Sequence changes in a nanobody against a bacterial EthD family reductase

The starting design is a nanobody (VHH) of 117 residues, aimed at an EthD family reductase from bacteria. It has no settled placement on the target, so none of its residues can be assigned a contact with confidence. Structures and outcomes here are all computed: each outcome is a predicted change in binding, and none has been measured. Each variant is compared with the parent, the best design so far, and replaces it only if predicted to bind better.

Target sequence: MMKVVFLVKRRGDLTVEEYRQYSTDVHAPMVTGLPGLRRYVVNYSLALDESQAPAYDGLVELWFESAEAFQSAMASDAGQAAVADQANFLDTGQTVMLVVDEVSLLG
Starting binder sequence: QVQLQESGGGLVQAGGSLRLSCAASGSNFSILRMGWYRQAPGKQRELVAVIVKGATYYADSVKGRFTISRDNAKNTVYLQMDSLRPEDTAVYYCNAVVRSSRLRSYWGQGTQVTVSS

The predicted pose of the binder on its target:
């Protein structure tokens, strides 16, 4: 199992609500079609401190069968379409991708 | 500002065909992306097909049976649905991502497609 995490910033011309609506209703159904994708979770940032905006608008988690499955998904027509769609709602220059080794310490 | 009108749904027997249309209207906008989604009772909305700058993507469940196309002069997207199956039964929604003064996503009201065995 390979886990990929995106820390996302919305496009500067979108409100938080517009970003969330696009992400959930328009973009996410494209991502659920990726080959080899086993789990897909979108986390929307909350502000715990009213004086500070969150550093990122969301955190996206994807679990692929393997590193090979991830690379194949990114090369597929579905993956290329999903990547191209990011420019419609994300600031791609400020969005960060991490490949992570998930360690469960409780639960 | 932008209104989407679906048409072409209805009742059809398995193996039959339907053609859905979605016309975008309004002023001072450009369409960046158009697509079709569907939602069956008790299920989540799923992507069926999308067209972006001439490139197309299809859900695996409809590849080879459905064809999306666009008439830019009419701001209209079509979904040709061939070899229809009962599991294609759903409300079909048109979606458009447009740019005017701001980038916006719009949805149609939906059109029912019912495929009987």
């Amino acid at each position: 199992m390979m886990k990929v995490v995106f820390l996302v910033k919305r496009r500067g011309d979108l409100t938080v609500e517009e970003y969330r609506q696009y992400s959930t209703d328009v973009h996410a159904p494209m991502v659920t079609g990726l080959p080899g994708l086993r789990r897909y979770v979108v986390n929307y940032s909350l502000a715990l401190d009213e004086s500070q905006a969150p550093a990122y608008d969301g955190l996206v988690e994807l679990w692929f069968e393997s590193a090979e499955a991830f690379q194949s998904a990114m090369a597929s027509d579905a993956g290329q379409a999903a990547v191209a769609d990011q420019a419609n709602f994300l600031d791609t220059g400020q969005t960060v991708m991490l490949v992570v080794d998930e360690v469960s310490l409780l639960g | 500002q932008v209104q989407l009108q679906e048409s072409g749904g209805g009742l059809v027997q398995a193996g039959g065909s339907l053609r859905l249309s979605c016309a975008a209207s309004g002023s001072n906008f450009s369409i960046l992306r158009m697509g079709w989604y569907r939602q069956a009772p008790g299920k989540q909305r799923e992507l069926v097909a999308v067209i972006v700058k001439g490139a197309t993507y299809y859900a695996d469940s409809v590849k080879g049976r459905f064809t999306i196309s666009r008439d830019n002069a009419k701001n209209t997207v079509y979904l040709q649905m061939d070899s229809l199956r009962p599991e294609d039964t759903a409300v079909y929604y048109c979606n458009a991502v447009v740019r005017s003064s701001r980038l916006r996503s719009y949805w149609g009201q939906g059109t029912q497609v019912t495929v009987s065995s």

(1) The first variant carries V52I, in the binder's CDR2. What V52 touches is unknown, because the parent has no reliable placement. With V52I, the binder likely ranks far above the parent. I52 now rests against A84 and D85 of the target, and the slightly larger nonpolar side chain may cover more surface there. This variant becomes the parent.

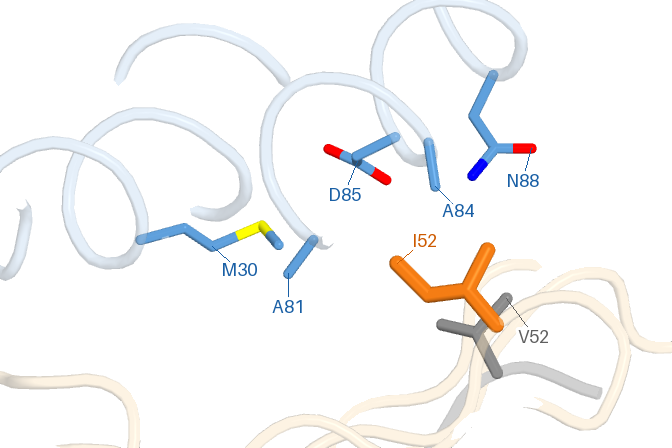
Close-up of V52I, with the old side chain gray, the new one orange and target residues M30, A81, A84, D85 and N88 blue. These views use one predicted model apiece and draw its polar contacts as dashes; the text follows the consensus of the predictions, so the two can differ.

(2) The next variant combines I52F/R104K. In the parent, I52 lies against the target's A84 and D85, while R104 in CDR3 only grazes E18. With both mutations in place, the binder appears to underperform the parent by a wide margin. Neither F52 nor K104 keeps a steady contact. R99 gains a hydrogen bond to the target's N88 but loses its salt bridge with D13. The bulky aromatic ring may fit poorly where isoleucine sat, though the pair is not separated. The parent stays.

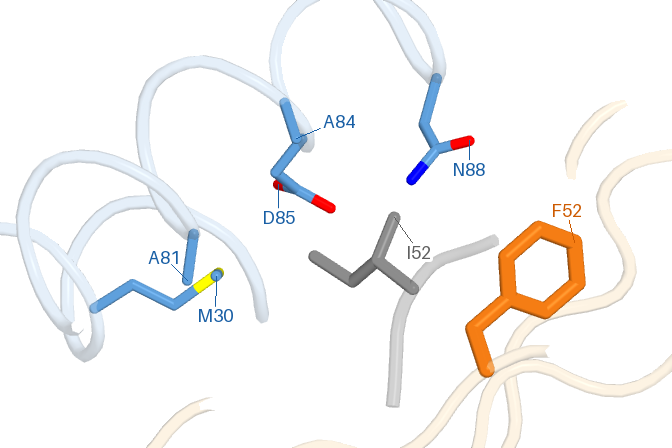
Close-up of I52F, with target residues M30, A81, A84, D85 and N88.

(3) L103S/S105V changes two CDR3 positions. L103 packs against L14, Y22 and N88 of the target; S105 makes slight contact with V26. It seems that L103S/S105V, when placed in the parent, is strongly unfavorable to binding. S103 touches nothing steadily, and V105 reaches Y22. Salt bridges from R99 to the target's D13 and from R102 to its E18 also disappear. A small polar serine probably cannot replace leucine's nonpolar packing, which V105 does not make up for. The parent is unchanged.

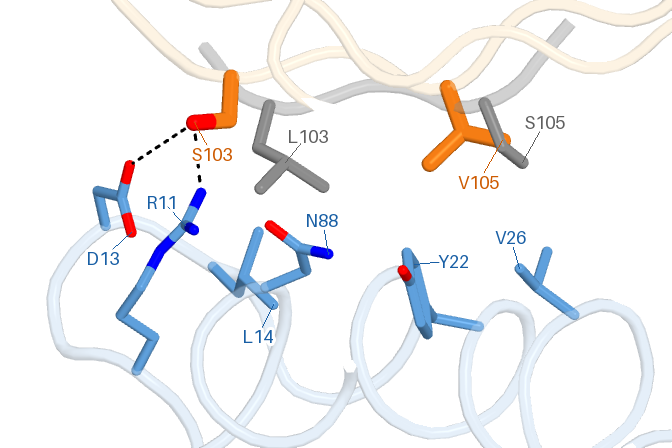
Close-up of L103S and S105V, with target residues R11, D13, L14, Y22, V26 and N88.

(4) V50I/A55K alters CDR2. V50 lightly touches the target's M30 and A81, and A55 has no steady contact. If V50I/A55K is made, the binder is predicted to bind the target better. I50 still only grazes A81, and K55 reaches nothing. The gains lie elsewhere: the binder's Y37 packs on the target's M30, and L47 forms a backbone-to-backbone hydrogen bond with P29, while I52 loosens from D85. The new side chains' own contacts do not explain the improvement, nor is it clear which mutation matters. This variant becomes the parent.

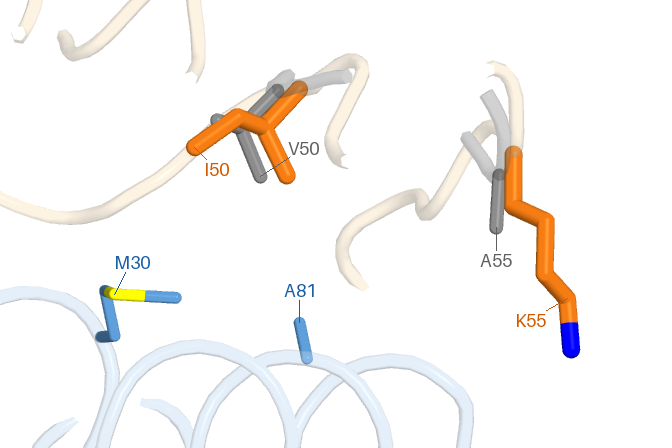
Close-up of V50I and A55K, with target residues M30 and A81.

(5) Y58F/V97R pairs a CDR2 mutation with one in CDR3. Y58 makes a hydrogen bond from its backbone to the target's D77, and V97 packs on Y22. By the model's reckoning, the Y58F/V97R variant is a far weaker binder than the parent. It has no reliable placement, so its new contacts cannot be read. A long, charged arginine is probably a poor substitute for a small nonpolar residue beside Y22, but Y58F may share the blame. The parent stays.

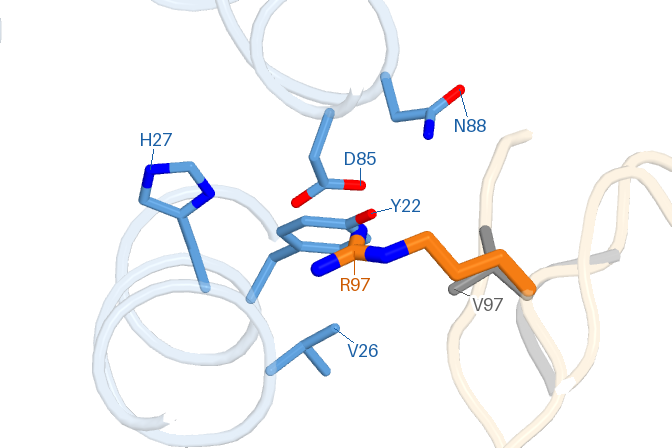
Close-up of V97R, with the variant laid onto the earlier design's pose and target residues Y22, V26, H27, D85 and N88.

(6) R104K is tested alone. R104 has no steady contact with the target in this parent. For binding to the target, R104K is predicted to be about neutral. K104 also touches nothing, although the binder's Y37 loses its packing on the target's M30. The mutation keeps the positive charge at a position away from the interface, which probably explains the small effect. The parent is retained.

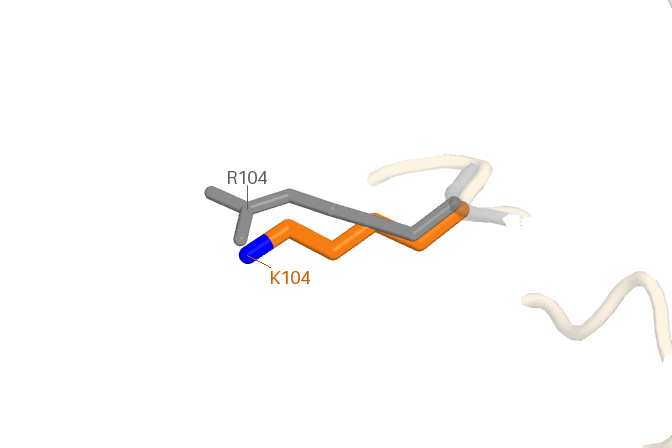
Close-up of R104K, where no target residue is close enough to be drawn.

(7) L32F/Y58F enlarges a CDR1 side chain and removes a hydroxyl in CDR2. L32 brushes the target's N88, and Y58 holds D77 through its backbone. With L32F/Y58F, the binder likely ranks far below the parent. F32 packs more fully on N88, but F58 only grazes D77 and A78, without the hydrogen bond. The binder's R33 and Y37 also lose their packing on the target's D85 and M30. Because the lost bond came from the backbone, the binder may have shifted; neither mutation can be singled out. The parent stays.

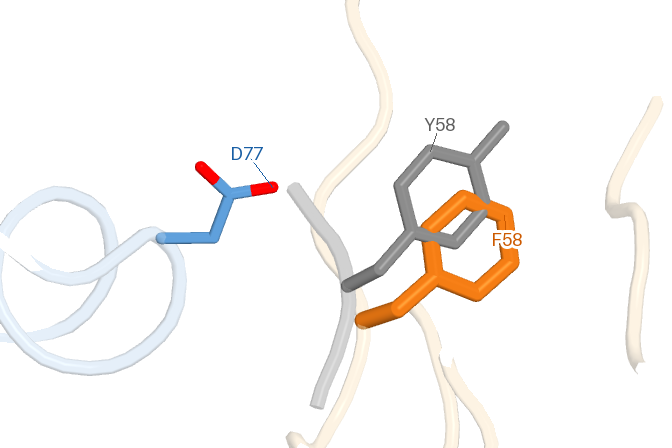
Close-up of Y58F, with target residue D77.

(8) Y57D/S105W follows. Y57 in CDR2 packs on Q80 and A81 of the target, and S105 lightly touches V26. With Y57D/S105W in place, the binder appears to underperform the parent by a large margin. No confident placement remains from which to read new contacts. Aspartate is small and charged, so it probably cannot replace the tyrosine's packing, while tryptophan is much bulkier than serine. Either change could contribute. The parent is unchanged.

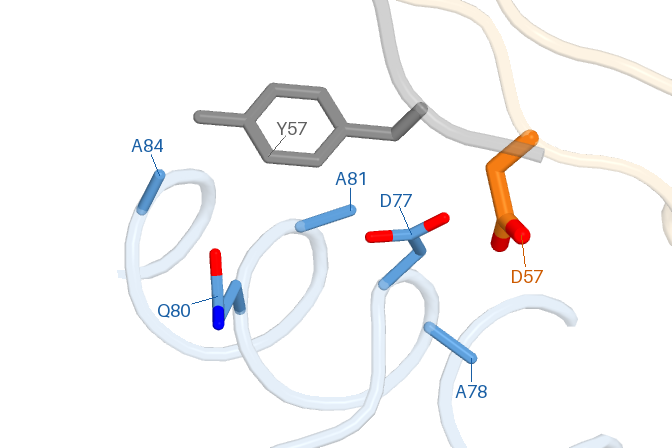
Close-up of Y57D, with target residues D77, A78, Q80, A81 and A84.

(9) R33Y/L103F alters CDR1 and CDR3. R33 packs on the target's D85 and forms a salt bridge with it; L103 packs on L14, Y22 and N88. It seems that R33Y/L103F, when placed in the parent, is strongly unfavorable to binding. The variant has no dependable placement. Tyrosine carries no positive charge to pair with D85, a likely part of the loss, but the effect of the bulkier F103 is not isolated. The parent stays.

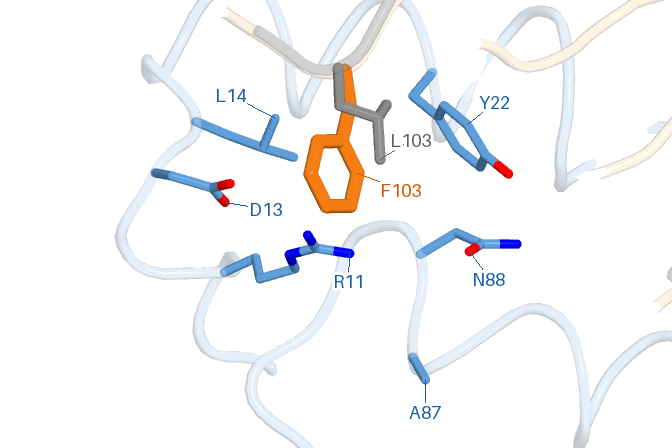
Close-up of L103F, with the variant laid onto the earlier design's pose and target residues R11, D13, L14, Y22, A87 and N88.

(10) V97L is a single mutation in CDR3. V97 packs on the target's Y22. If V97L is made, the binder is expected to bind the target about equally well. L97 packs on N88 instead. The binder's R33 gains a hydrogen bond to Y22, and L103 gains contacts with R11, but R33's packing on D85, Y37's on M30 and L47's backbone bond with P29 are lost. Leucine stays nonpolar, and the gains and losses may roughly cancel. The parent is retained.

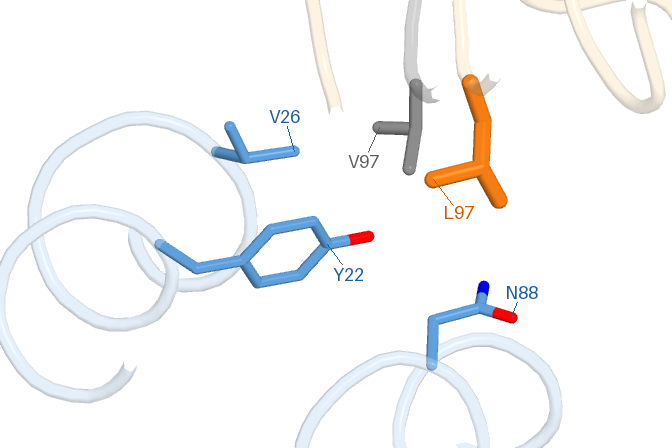
Close-up of V97L, with target residues Y22, V26 and N88.

(11) R99Y is also made alone in CDR3. R99 forms a salt bridge with the target's D13, despite lying near the like-charged R11. By the model's reckoning, the R99Y variant is a far weaker binder than the parent. Its placement is not reliable enough to show new contacts. Tyrosine has no charge with which to replace the salt bridge to D13, and that loss probably outweighs any relief from R11. The parent stays.

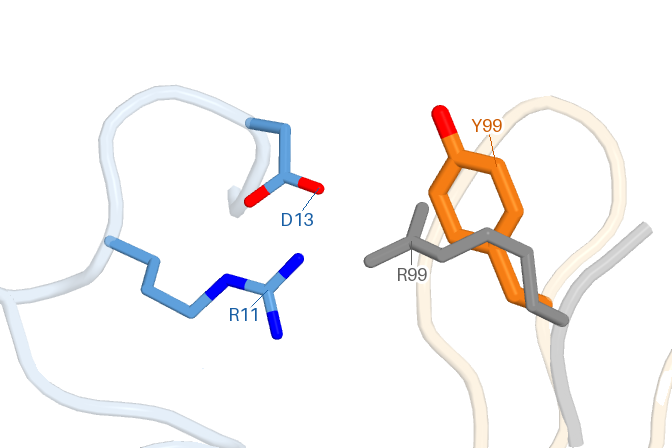
Close-up of R99Y, with target residues R11 and D13.

(12) L32G/R99G strips two side chains back to glycine. L32 grazes the target's N88, and R99 pairs with D13 while sitting near R11. For binding to the target, L32G/R99G is predicted to be highly detrimental. Neither glycine makes a steady contact, and the binder's R33 loses its packing on D85. Glycine has no side chain to pair with D13, so the loss fits the result for R99Y, though the share due to L32G is unknown. The parent is unchanged.

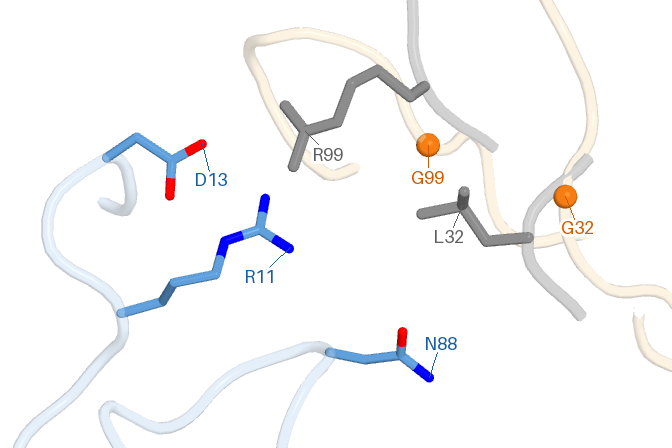
Close-up of R99G and L32G, with target residues R11, D13 and N88.

(13) L32M/I52V modifies CDR1 and returns position 52 to the starting valine. L32 brushes the target's N88, and I52 lightly touches A81, A84 and D85. With L32M/I52V, the binder likely ranks far above the parent. Surprisingly, neither M32 nor V52 keeps a steady contact. Instead, the binder's R33 and I50 now pack on the target's M30, and R99 packs on R11, while R33 gives up its packing on D85. The two small nonpolar changes may let neighboring residues settle better, but the contacts do not show which one matters. This variant becomes the parent.

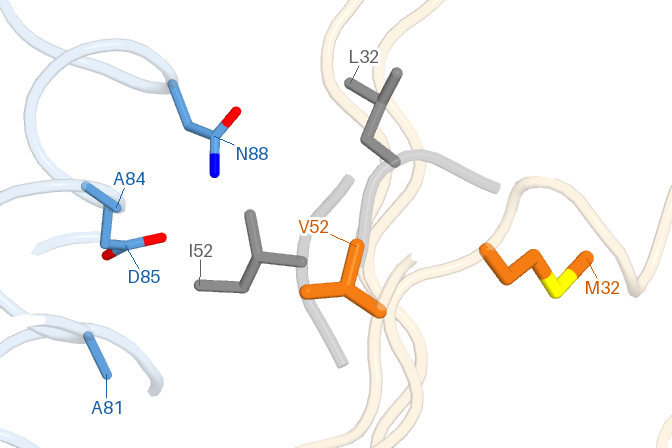
Close-up of I52V and L32M, with target residues A81, A84, D85 and N88.

(14) R33Q/R104K is built on the new parent. R33 packs on the target's M30 and forms a salt bridge with D85; R104 touches nothing steadily. With R33Q/R104K in place, the binder appears to underperform the parent. Q33 makes a hydrogen bond to N88, K104 remains without contact, and the binder's R99 loses its salt bridge with D13. Neutral glutamine cannot form a salt bridge with D85. R104K alone was about neutral in an earlier parent, so R33Q is the likelier cause, though not a proven one. The parent stays.

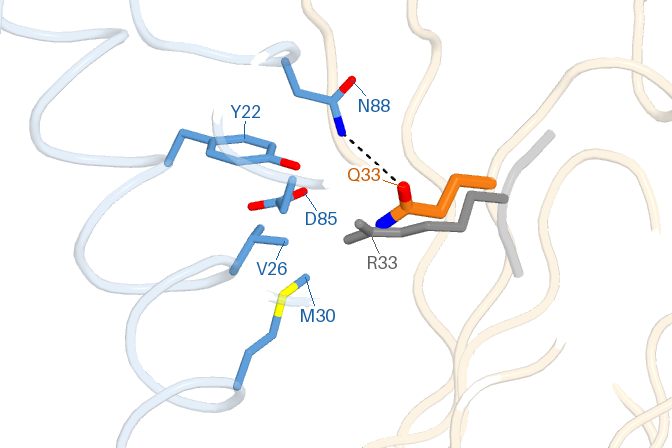
Close-up of R33Q, with target residues Y22, V26, M30, D85 and N88.

(15) V52I/R104K revisits two positions. Neither V52 nor R104 has a steady contact with the target. It seems that V52I/R104K, when placed in the parent, is unfavorable to binding. I52 and K104 also reach nothing, and the only recorded change is that the binder's R33 no longer packs on the target's M30. The contacts explain little. The value of isoleucine at 52 may depend on its surroundings, since V52I looked helpful in the starting design. The parent is retained.

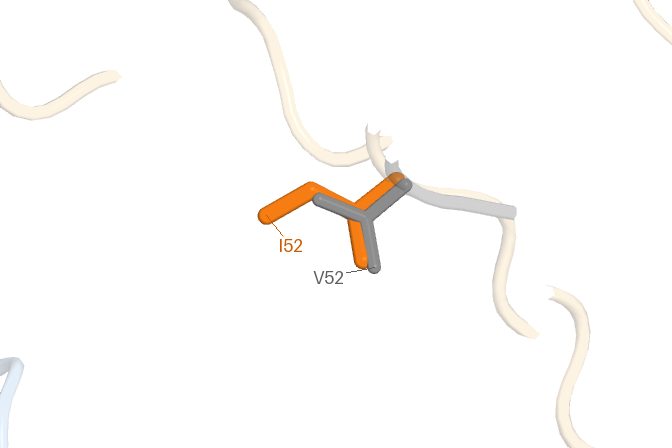
Close-up of V52I, where no target residue is close enough to be drawn.

(16) L103V/S105T makes two modest changes in CDR3. L103 packs on L14, Y22 and N88 of the target, and S105 packs on Y22. If L103V/S105T is made, the binder is predicted to bind the target worse. V103 packs on R11 and N88 but no longer on L14 or Y22; T105 packs on Y22 and V26. The binder's R99 also loses its salt bridge with D13. The shorter valine probably covers less of the nonpolar surface, though the mutations were not separated. The parent stays.

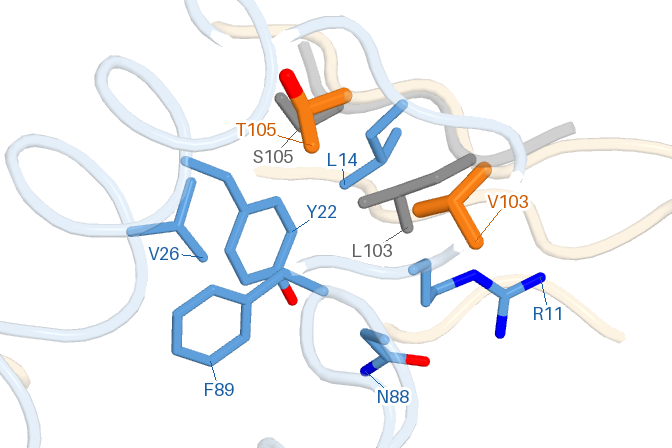
Close-up of L103V and S105T, with target residues R11, L14, Y22, V26, N88 and F89.

(17) V97S/R102T affects a packing residue and a charged one. V97 packs on the target's Y22, and R102 forms a salt bridge with E18. By the model's reckoning, the V97S/R102T variant is a far weaker binder than the parent. S97 only grazes Y22 and V26, and T102 keeps a hydrogen bond to E18 but no salt bridge. The binder's R99 also loses its salt bridge with D13. Both replacements probably suit their surroundings less well, one being more polar and the other uncharged. The parent is unchanged.

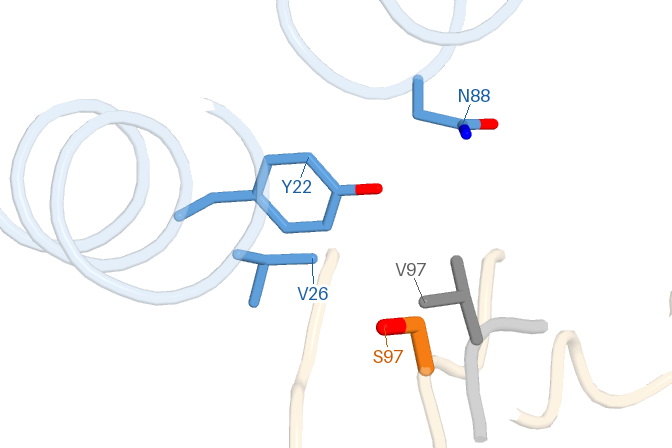
Close-up of V97S, with target residues Y22, V26 and N88.

(18) V97K/R102M involves the same two positions, where V97 packs on the target's Y22 and R102 pairs with E18. For binding to the target, V97K/R102M is predicted to be highly detrimental. No trustworthy placement remains. The pair puts a charge where a nonpolar side chain packed and removes the one facing E18, and either change may weaken binding. The parent stays.

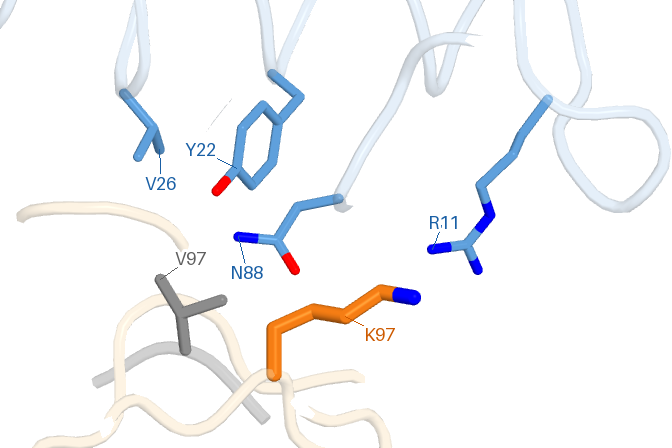
Close-up of V97K, with target residues R11, Y22, V26 and N88.

(19) Y57N/S101N changes CDR2 and CDR3. Y57 packs on D77, Q80 and A81 of the target, and S101 slightly touches D13. With Y57N/S101N, the binder likely ranks far below the parent. Its placement is too uncertain to assign new contacts. Asparagine lacks the aromatic ring that tyrosine lays against the target, a probable cause, but S101N is not ruled out. The parent is retained.

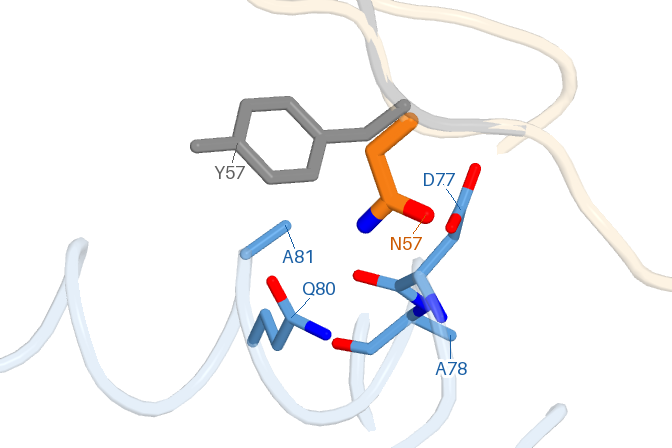
Close-up of Y57N, with the variant laid onto the earlier design's pose and target residues D77, A78, Q80 and A81.

The best design overall is therefore variant 13, predicted to bind far better than the starting design. It differs from that design by L32M, V50I and A55K, with position 52 back to valine.

Final binder sequence: QVQLQESGGGLVQAGGSLRLSCAASGSNFSIMRMGWYRQAPGKQRELVAIIVKGKTYYADSVKGRFTISRDNAKNTVYLQMDSLRPEDTAVYYCNAVVRSSRLRSYWGQGTQVTVSS

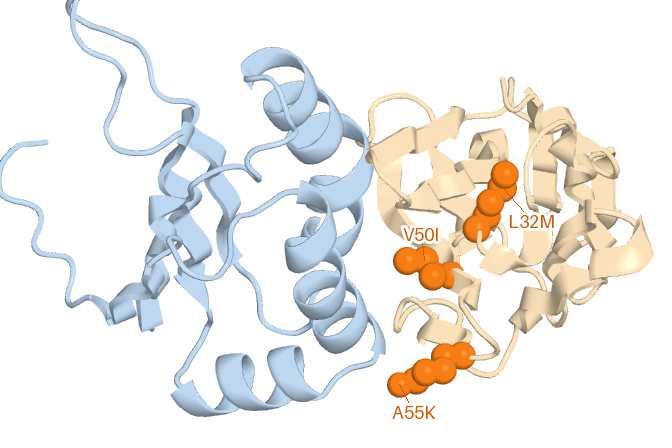
The whole final complex, with the target pale blue, the binder pale orange and the side chains that differ from the start shown as orange spheres.

The predictions favor a binder that answers the target's acidic residues with positive charge and covers the nonpolar surface between them. R99 facing D13 has the clearest support, because R99Y alone is predicted to be very damaging. R33 facing D85 and R102 facing E18 follow the same logic, but their replacements were always tested alongside other mutations. K63 also forms a salt bridge with D77 in the final model, though it was never varied.

Beside L14 and Y22, the predictions favor nonpolar side chains. Leucine at 103 outperforms every pair that replaces it with serine, phenylalanine or valine. Position 97 tolerates valine or leucine, whereas the pairs that bring in arginine, lysine or serine fare much worse. Near M30 and P29, I50, Y37 and L47 complete the nonpolar contact. Tyrosine at 57 appears to suit D77, Q80 and A81; both pairs that replace it with a small polar or charged residue are predicted to lose heavily.

Some positions call for caution. Position 52 depends on context: isoleucine helps the starting design, yet valine belongs to the best one, and the pair containing phenylalanine does poorly. Position 104 accepts lysine with little predicted effect when changed alone. Above all, the predictions advise against removing the arginine that faces D13, placing charge beside Y22, or trimming the leucine at 103.